Client: A methionine on a helix of our target, a bacterial DUF2190 family protein, lies against the strands of this 92-residue minibinder.

Target: MTTISQADPVAEAVKNMIPPAQSGISYVAKRYIVEDLASGNANAFAFAVQNPEGVDCIVTNVIVDITTAGGTASSVLDVDVVASATDTGDKIIDGLDLNATGVGDRHDNAGTNGGEPKKWDKKDGTNDYVTGKILVQNAASLAGKVIIEYVPLS

Starting binder: DNYIRYFKRLILTVFYEGESFAIEATNVILRIEDDENGRRQVVLTFTDPFGEDIELIINFKYIRTFYELDDVVYLEVVLNDGVELQMILYAQ

Folding the sequences together gives this model.
């Protein structure tokens, strides 16, 4: 039994955990979907992505890379796993500023209600969309990418 | 008082200095308990790909995410010196 303990387990043992190169492995690695952010008015969707897998997943992060600011001071983005391309929620990202360039994700844009990973039901299941909705003001100049980071559950 | 769950498989991903690697492990036990000083901690035991039994003890203050489903637990741990661990534990 090798114990990696203390309050700070950055010991050499953690860093020396075997690199996977020799395993010949099929680890369930994180998967990524990249989509363009759509510009639009308030209440338009910047993206809506159906789970492409035939199995349930966990959305572990949503990363928003804004290359052109949306153009209004108060426009924000909410992101969640929801039941359709036109549903919205705020459990992954709550209130990400759309009027600034840069990269944001669920950890630095949790807001009041967000910051959670979410179960992403298999394609054609109940909650099988990840959506991002433009709120408060328009983001008519918005450009960039959204990256959905997920892992399959089976 | 004490939490204990058993899992068949763990995918552990380690992130450090912009690089990452992952291992798959078996015989997984996840416990949540207090240490002798009353500090809450996660104790994760598993068998690594080379057959070595590992015990990983993590103070609760380093846990960023604990997401529990019926068949799966997902954990994120952020340590002081820039090491991040992300773990998915499968019951099946």
């Amino acid at each position: 039994m090798t114990t990696i303990s203390q309050a700070d387990p950055v010991a050499e043992a953690v860093k020396n955990m075997i690199p996977p190169a020799q395993s010949g492995i099929s680890y369930v690695a994180k998967r990524y979907i990249v989509e363009d952010l759509a510009s639009g008015n308030a209440n338009a969707f910047a993206f809506a992505v159906q789970n492409p897998e035939g199995v349930d997943c966990i959305v572990t992060n949503v990363i928003v890379d804004i290359t052109t600011a949306g153009g209004t001071a108060s426009s924000v983005l909410d992101v969640d796993v929801v039941a359709s391309a036109t549903d919205t929620g705020d459990k992954i990202i709550d209130g990400l500023d759309l009027n600034a360039t840069g990269v944001g994700d669920r950890h630095d844009n949790a807001g009041t209600n967000g910051g959670e990973p979410k179960k992403w039901d298999k394609k054609d299941g109940t909650n099988d969309y990840v959506t991002g909705k433009i709120l408060v003001q328009n983001a008519a100049s918005l450009a960039g990418k959204v990256i959905i980071e997920y892992v399959p559950l089976s | 008082d004490n939490y204990i769950r058993y899992f068949k498989r763990l995918i552990l991903t380690v992130f450090y200095e912009g690089e990452s690697f992952a291992i798959e492990a078996t015989n997984v036990i996840l416990r949540i308990e207090d240490d002798e000083n009353g500090r809450r901690q996660v104790v994760l035991t598993f068998t690594d790909p080379f057959g070595e039994d590992i015990e990983l003890i993590i103070n609760f203050k380093y846990i960023r995410t604990f997401y529990e489903l019926d068949d799966v637990v997902y954990l994120e741990v952020v340590l002081n010196d820039g090491v991040e661990l992300q773990m998915i534990l499968y019951a099946q």

Consultant: Every structure and binding verdict here comes from computation, not experiment. Each round changes the current lead, initially the starting binder.

Client: Binder Y67, on strand 6, rests against target I58, P117 and K118 and hydrogen-bonds to the K119 backbone. Binder I88 touches target V151. Does Y67V+I88R strengthen binding?

Consultant: No, predicted binding weakens, and no reliable pose emerges. Valine lacks tyrosine's reach and hydroxyl, while arginine brings charge to a nonpolar contact; either could be responsible.

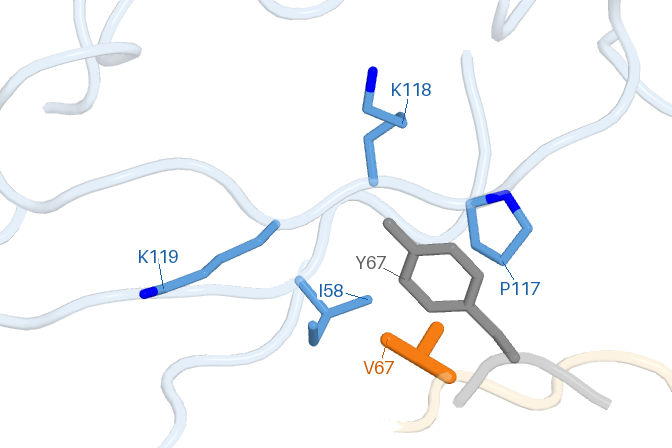
Y67V beside target I58, P117, K118 and K119, with the old side chain gray, the new orange and target residues blue. The close-ups each come from a single predicted structure, whose polar contacts are dashed; the text follows the consensus of the predictions, so the two can differ.

Client: Binder R9 grazes target V28, and loop residue L69 contacts target I58 and K119. Would R9E+L69M be a step backward?

Consultant: Yes, modelled binding worsens. E9 finds no lasting partner, and M69 keeps only target K119. Although binder Y74 picks up target I58, branched leucine may fit this patch better.

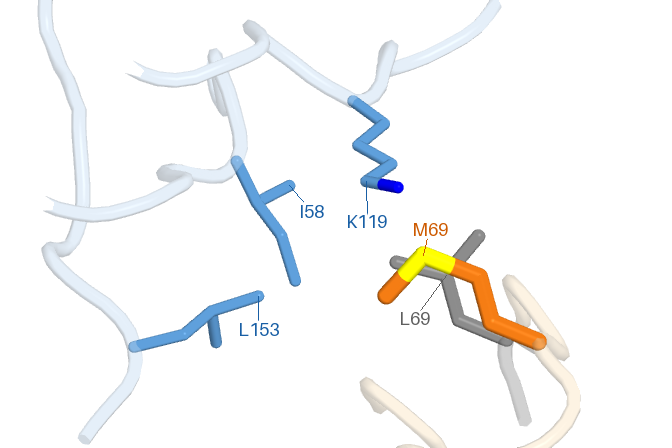
L69M beside target I58, K119 and L153.

Client: Binder F21, on strand 2, touches target I18; L56, on strand 5, touches target I4. Is F21Y+L56R an improvement?

Consultant: No, a predicted regression. The binder shifts, Y21 meets target V14, R56 disengages, and binder D53 loses its backbone bond to target T2. Replacing a hydrophobic contact with charge may loosen the strand pairing.

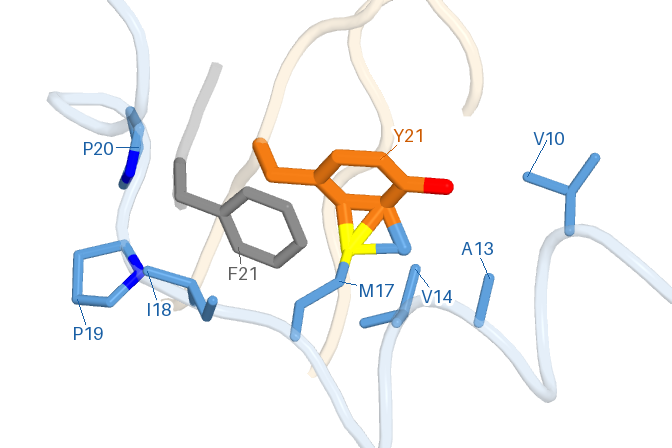
F21Y beside target V14, M17 and I18.

Client: Binder R64 lies against target H107, and Y67 covers the patch around target P117. I'm curious whether R64K+Y67E holds the target more firmly.

Consultant: No, far less firmly in the prediction, with no dependable pose. Removing the aromatic ring again looks costly, though the lysine may contribute.

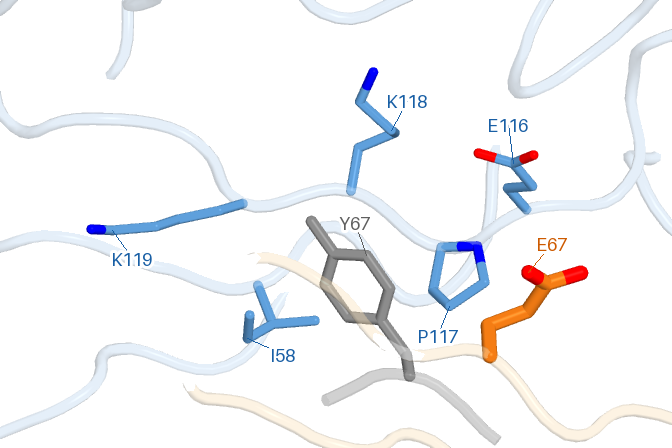
Y67E beside target I58, P117, K118 and K119.

Client: Binder Y16 touches target K15, I23 touches target I18, and loop residue F50 touches target Q22. Does Y16E+I23M+F50Y bring stronger binding?

Consultant: Yes, much stronger binding is predicted, making this the current lead. E16 only brushes target A11, but M23 and Y50 both contact target M17 and I18, with Y50 also reaching P19. Binder L12 gains target V14, while binder V14 and F21 gain target A11. Fuller coverage of this hydrophobic stretch probably helps, though the three changes share the credit.

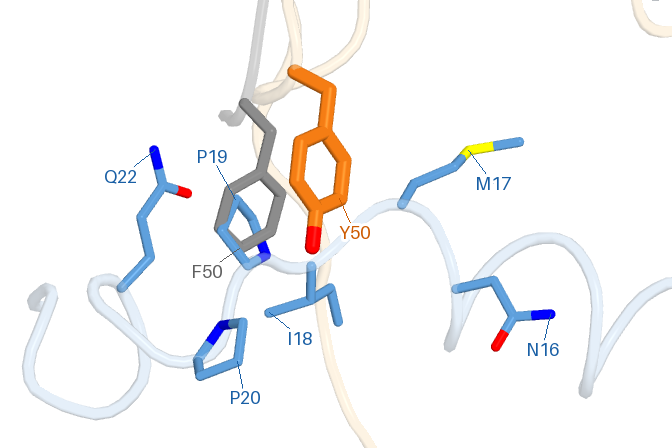
F50Y beside target M17, I18, P19 and Q22.

Client: Binder E24 skims target S26. Y90, on strand 8, contacts target L153 and hydrogen-bonds to the P152 backbone. Would E24R+Y90K set us back?

Consultant: No, it is a predicted step forward, and both changes are kept. R24 lies against target Y27, while K90 retains target L153 without the hydrogen bond. Arginine often pairs well with aromatic rings, which may explain the gain.

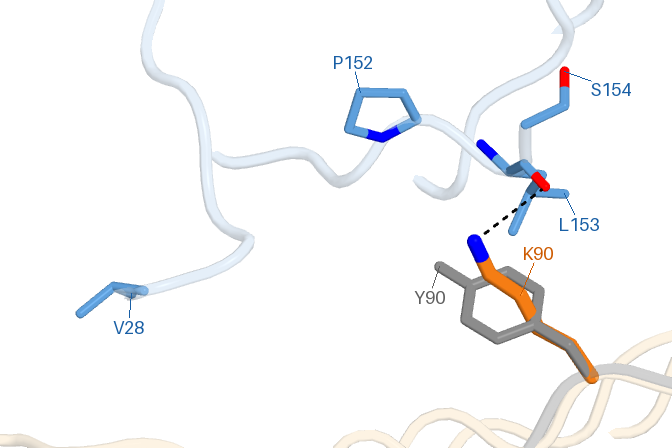
Y90K beside target P152, L153 and S154.

Client: Binder R24 now meets target Y27, Y50 covers target M17 through P19, and V83 touches target A11. Does R24P+Y50K+V83T improve binding?

Consultant: No, computed binding is about level, so the current lead stays. P24 keeps target Y27. K50 loses target I18 but retains M17 and P19 and bonds to the N16 backbone, while T83 only grazes target A11. Gains and losses may cancel.

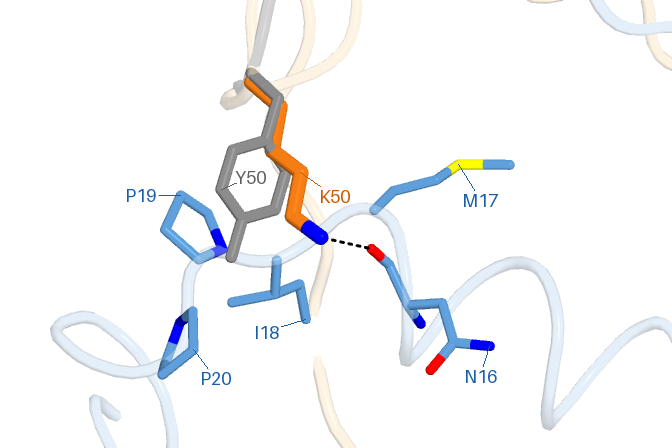
Y50K beside target N16, M17 and P19.

Client: Binder S20 brushes target V28, D48 on strand 4 touches target M17, and Y62 touches target Q6. Does S20T+D48W+Y62H give a firmer hold?

Consultant: No, a much looser one is expected. T20 still brushes target V28, W48 bonds to the target's M17 backbone, and H62 bonds to target Q6. However, binder F46 and P49 lose M17, so bulky tryptophan may displace its neighbours.

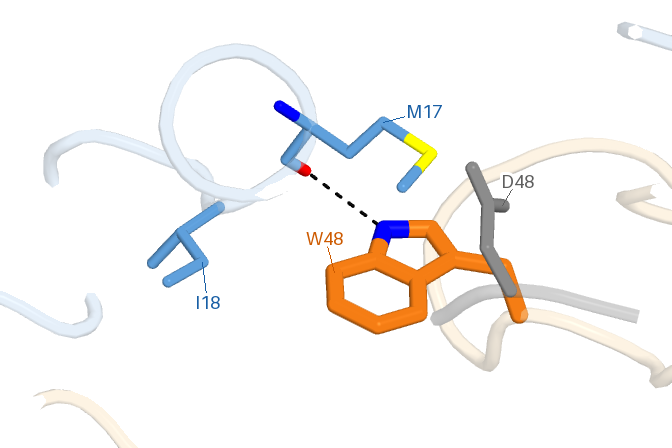
D48W beside target M17 and I18.

Client: Binder E16 and S20 skim target A11 and V28 respectively, and K90 contacts target L153. Does E16Y+S20E+K90H strengthen binding?

Consultant: No, predicted binding weakens sharply. Y16 settles on target A11, E20 remains peripheral, and H90 bonds to the target's L153 backbone. Binder I58, Y62 and L79 lose target Q6, which may matter, but the local contacts don't explain the drop.

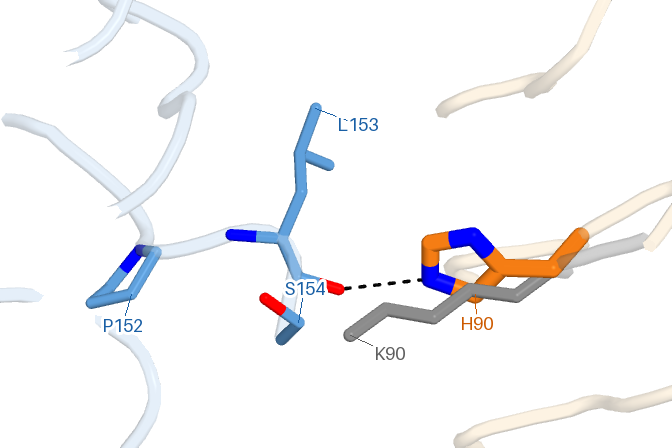
K90H beside target P152, L153 and S154.

Client: Binder L12, on strand 1, meets target V14; binder I58, on strand 5, meets target Q6. Would L12K+I58E be a step backward?

Consultant: Yes, a large one by prediction, leaving no trustworthy pose. Charges at these hydrophobic positions could disturb either the interface or the binder's fold.

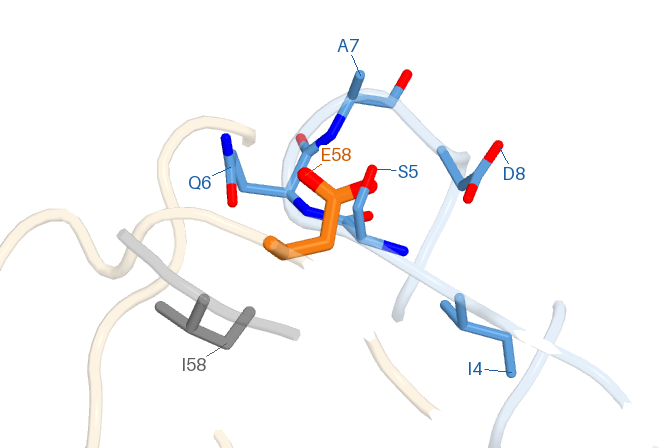
I58E, laid onto the earlier design's pose, beside target I4, S5 and Q6.

Client: Binder A22 touches target Y27, and Y67 still spans target I58, P117 and K118. Is A22G+Y67G an improvement?

Consultant: No, a major computed regression. G22 forms a backbone bond with target Y27, but G67 holds nothing steadily. This fits a need for the tyrosine, although glycines can also destabilize strands.

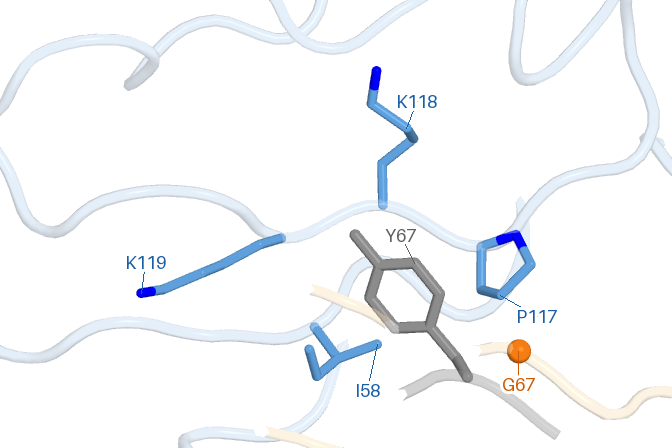
Y67G beside target I58, P117, K118 and K119.

Client: Binder I58 contacts target Q6, and E76, on strand 7, forms a salt bridge with target R106. I wonder whether I58F+E76D binds more firmly.

Consultant: No, far less firmly in the model. D76 keeps the bridge, but F58 scarcely reaches target Q6, and binder L79 loses it. The ring may fit poorly where isoleucine sits, though the shorter acid could also matter.

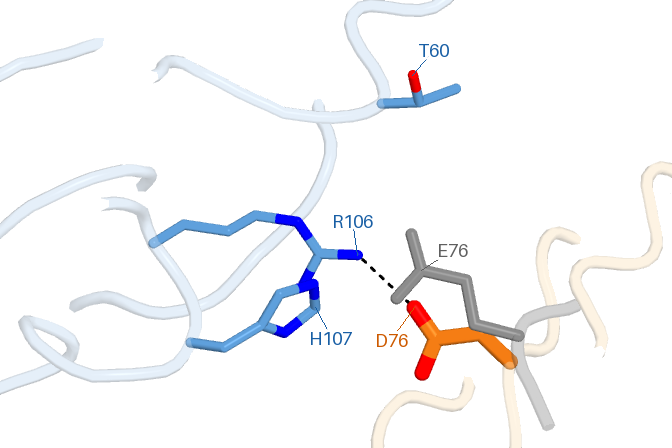
E76D beside target T60, R106 and H107.

Client: Binder V14 touches target A11 and V14, D48 touches target M17, and L69 touches target I58 and K119. Does V14A+D48E+L69R bring stronger binding?

Consultant: No, much weaker binding is predicted. A14 and E48 keep their partners, but R69 disengages, perhaps repelled by target K119. Binder F21 also loses target A11, V14 and I18, possibly because alanine supports it less well.

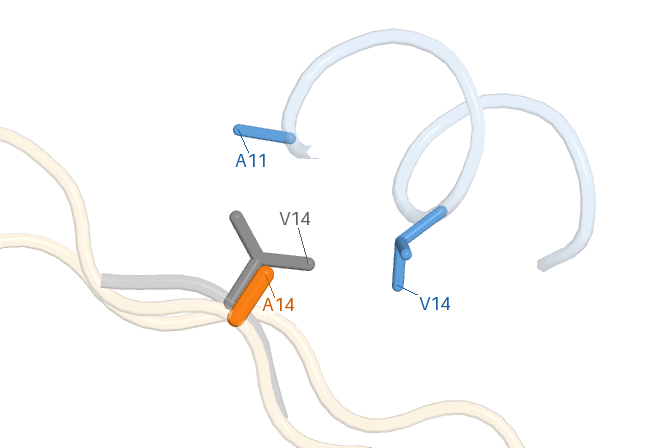
V14A beside target A11 and V14.

Client: Binder loop residues P49 and Y50 both contact target M17 and P19, and K90 contacts target L153. Would P49L+Y50F+K90S set us back?

Consultant: Yes, modelled binding worsens greatly. F50 keeps its contacts and adds target P20, but L49 loses target M17 and S90 loses target L153. Proline's rigidity or lysine's length may be missed.

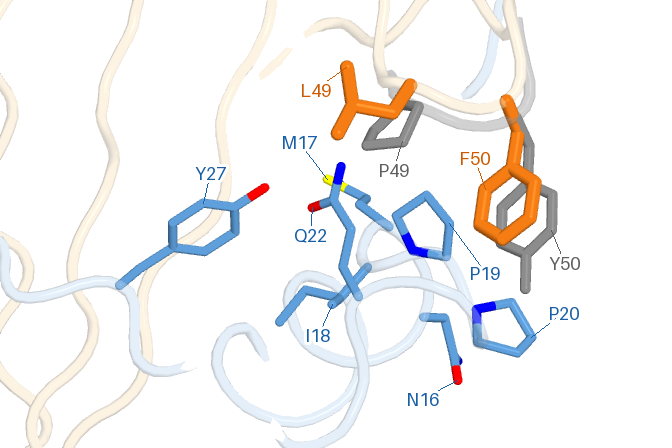
Y50F+P49L beside target M17, I18, P19 and P20.

Client: Binder M23 contacts target V14, M17 and I18. D53 touches target M1 and pairs with the T2 backbone, and K90 meets target L153. Is M23I+D53E+K90H an improvement?

Consultant: No, a predicted regression. I23 and E53 keep the same partners, but H90 only skims target L153 and binder R24 loses target Y27. Those weakened contacts may account for it.

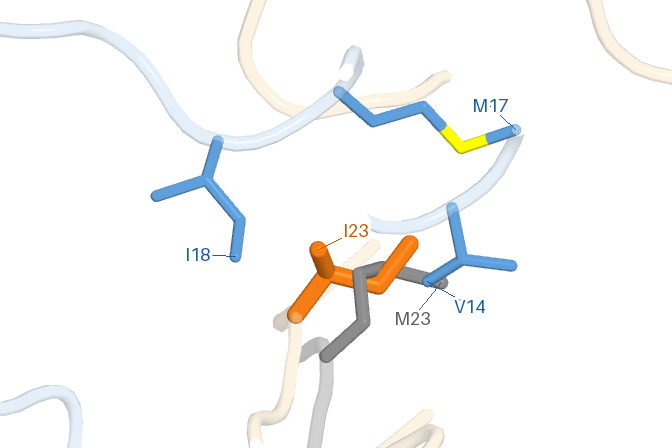
M23I beside target V14, M17 and I18.

Client: Binder R24 meets target Y27. I57 touches target T3 and pairs with the I4 and Q6 backbone; T65 bonds to target R106 and touches P117. Does R24W+I57Q+T65E hold more firmly?

Consultant: No, far less firmly by prediction. Q57 preserves the pairing and E65 forms a salt bridge with target R106, but W24 loses target Y27, and binder M23 loses target V14 and I18. New polar bonds apparently cannot replace that packing.

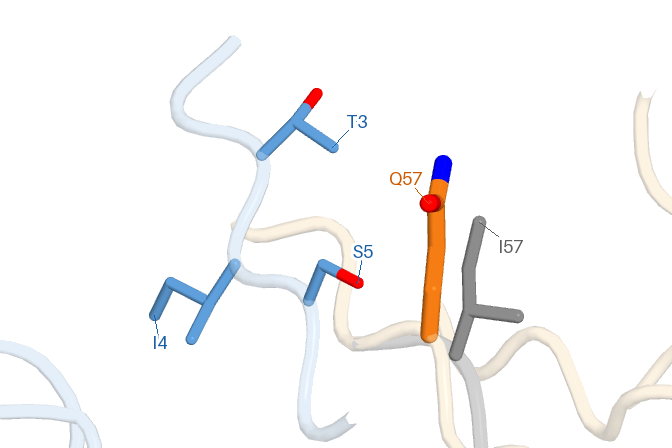
I57Q beside target T3, I4 and S5.

Client: Binder F46 touches target M17, I57 lies along target T3, and L85 meets target V10. Does F46Y+I57M+L85F strengthen binding?

Consultant: No, computed binding falls steeply. M57 keeps the backbone pairing, but Y46 loses target M17, F85 moves to target V14, and binder F21 loses target A11 and V14. Larger side chains may crowd the helix.

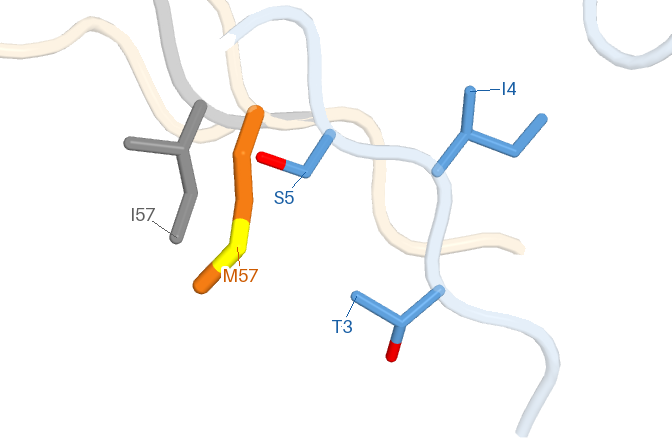
I57M beside target T3, I4 and S5.

Client: Binder V14 contacts target A11 and V14, A22 touches target Y27, and D53 sits against target M1 and T2. Would V14M+A22N+D53V be a step backward?

Consultant: Yes, predicted binding worsens. M14 and V53 keep their partners, and N22 pairs with the target's S26 backbone. The binder shifts, however, with F21 losing target I18 and M23 losing target M17, perhaps because of the added bulk.

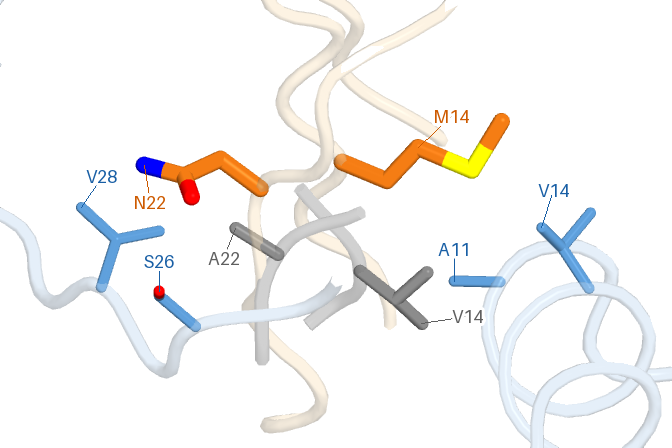
V14M+A22N, with the old binder laid onto the new pose, beside target A11, V14, S26 and V28.

Client: Which design comes out best, and what does this target want?

Consultant: The best carries Y16E+I23M+E24R+F50Y+Y90K. It is predicted to bind far better than the start, with a confidently modelled interface.

Final binder: DNYIRYFKRLILTVFEEGESFAMRATNVILRIEDDENGRRQVVLTFTDPYGEDIELIINFKYIRTFYELDDVVYLEVVLNDGVELQMILKAQ

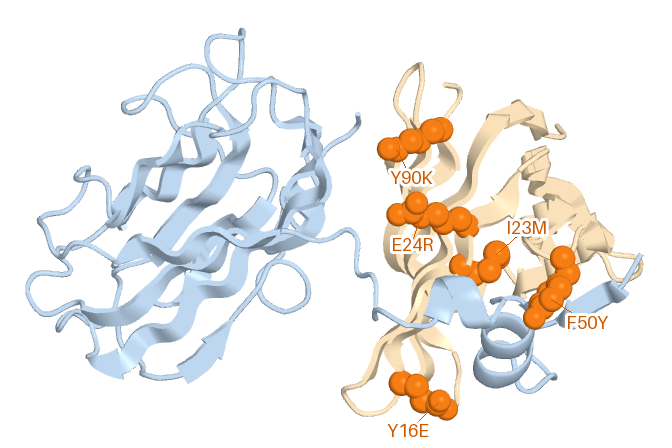
The final complex, with the target pale blue, the binder pale orange and side chains that differ from the start as orange spheres.

Consultant: The predictions favor backbone pairing between binder strand 5 and target T2 through Q6, supported by aliphatic side chains at binder 56 and 58. They also favor close hydrophobic coverage of target V14, M17, I18 and P19, supplied by binder L12, V14, F21, M23, F46, P49 and Y50.

Elsewhere, they favor binder tyrosine 67 and leucine 69 against target I58 and its surroundings, arginine 24 against target Y27, and a long side chain at 90 reaching target L153. Positions 24 and 50 show some tolerance. Because changes come in groups, each preference is an inference. The predictions argue against stripping the ring from 67, adding charge at 12, 56, 58 or 69, crowding the helix, and trading packing for extra polar bonds.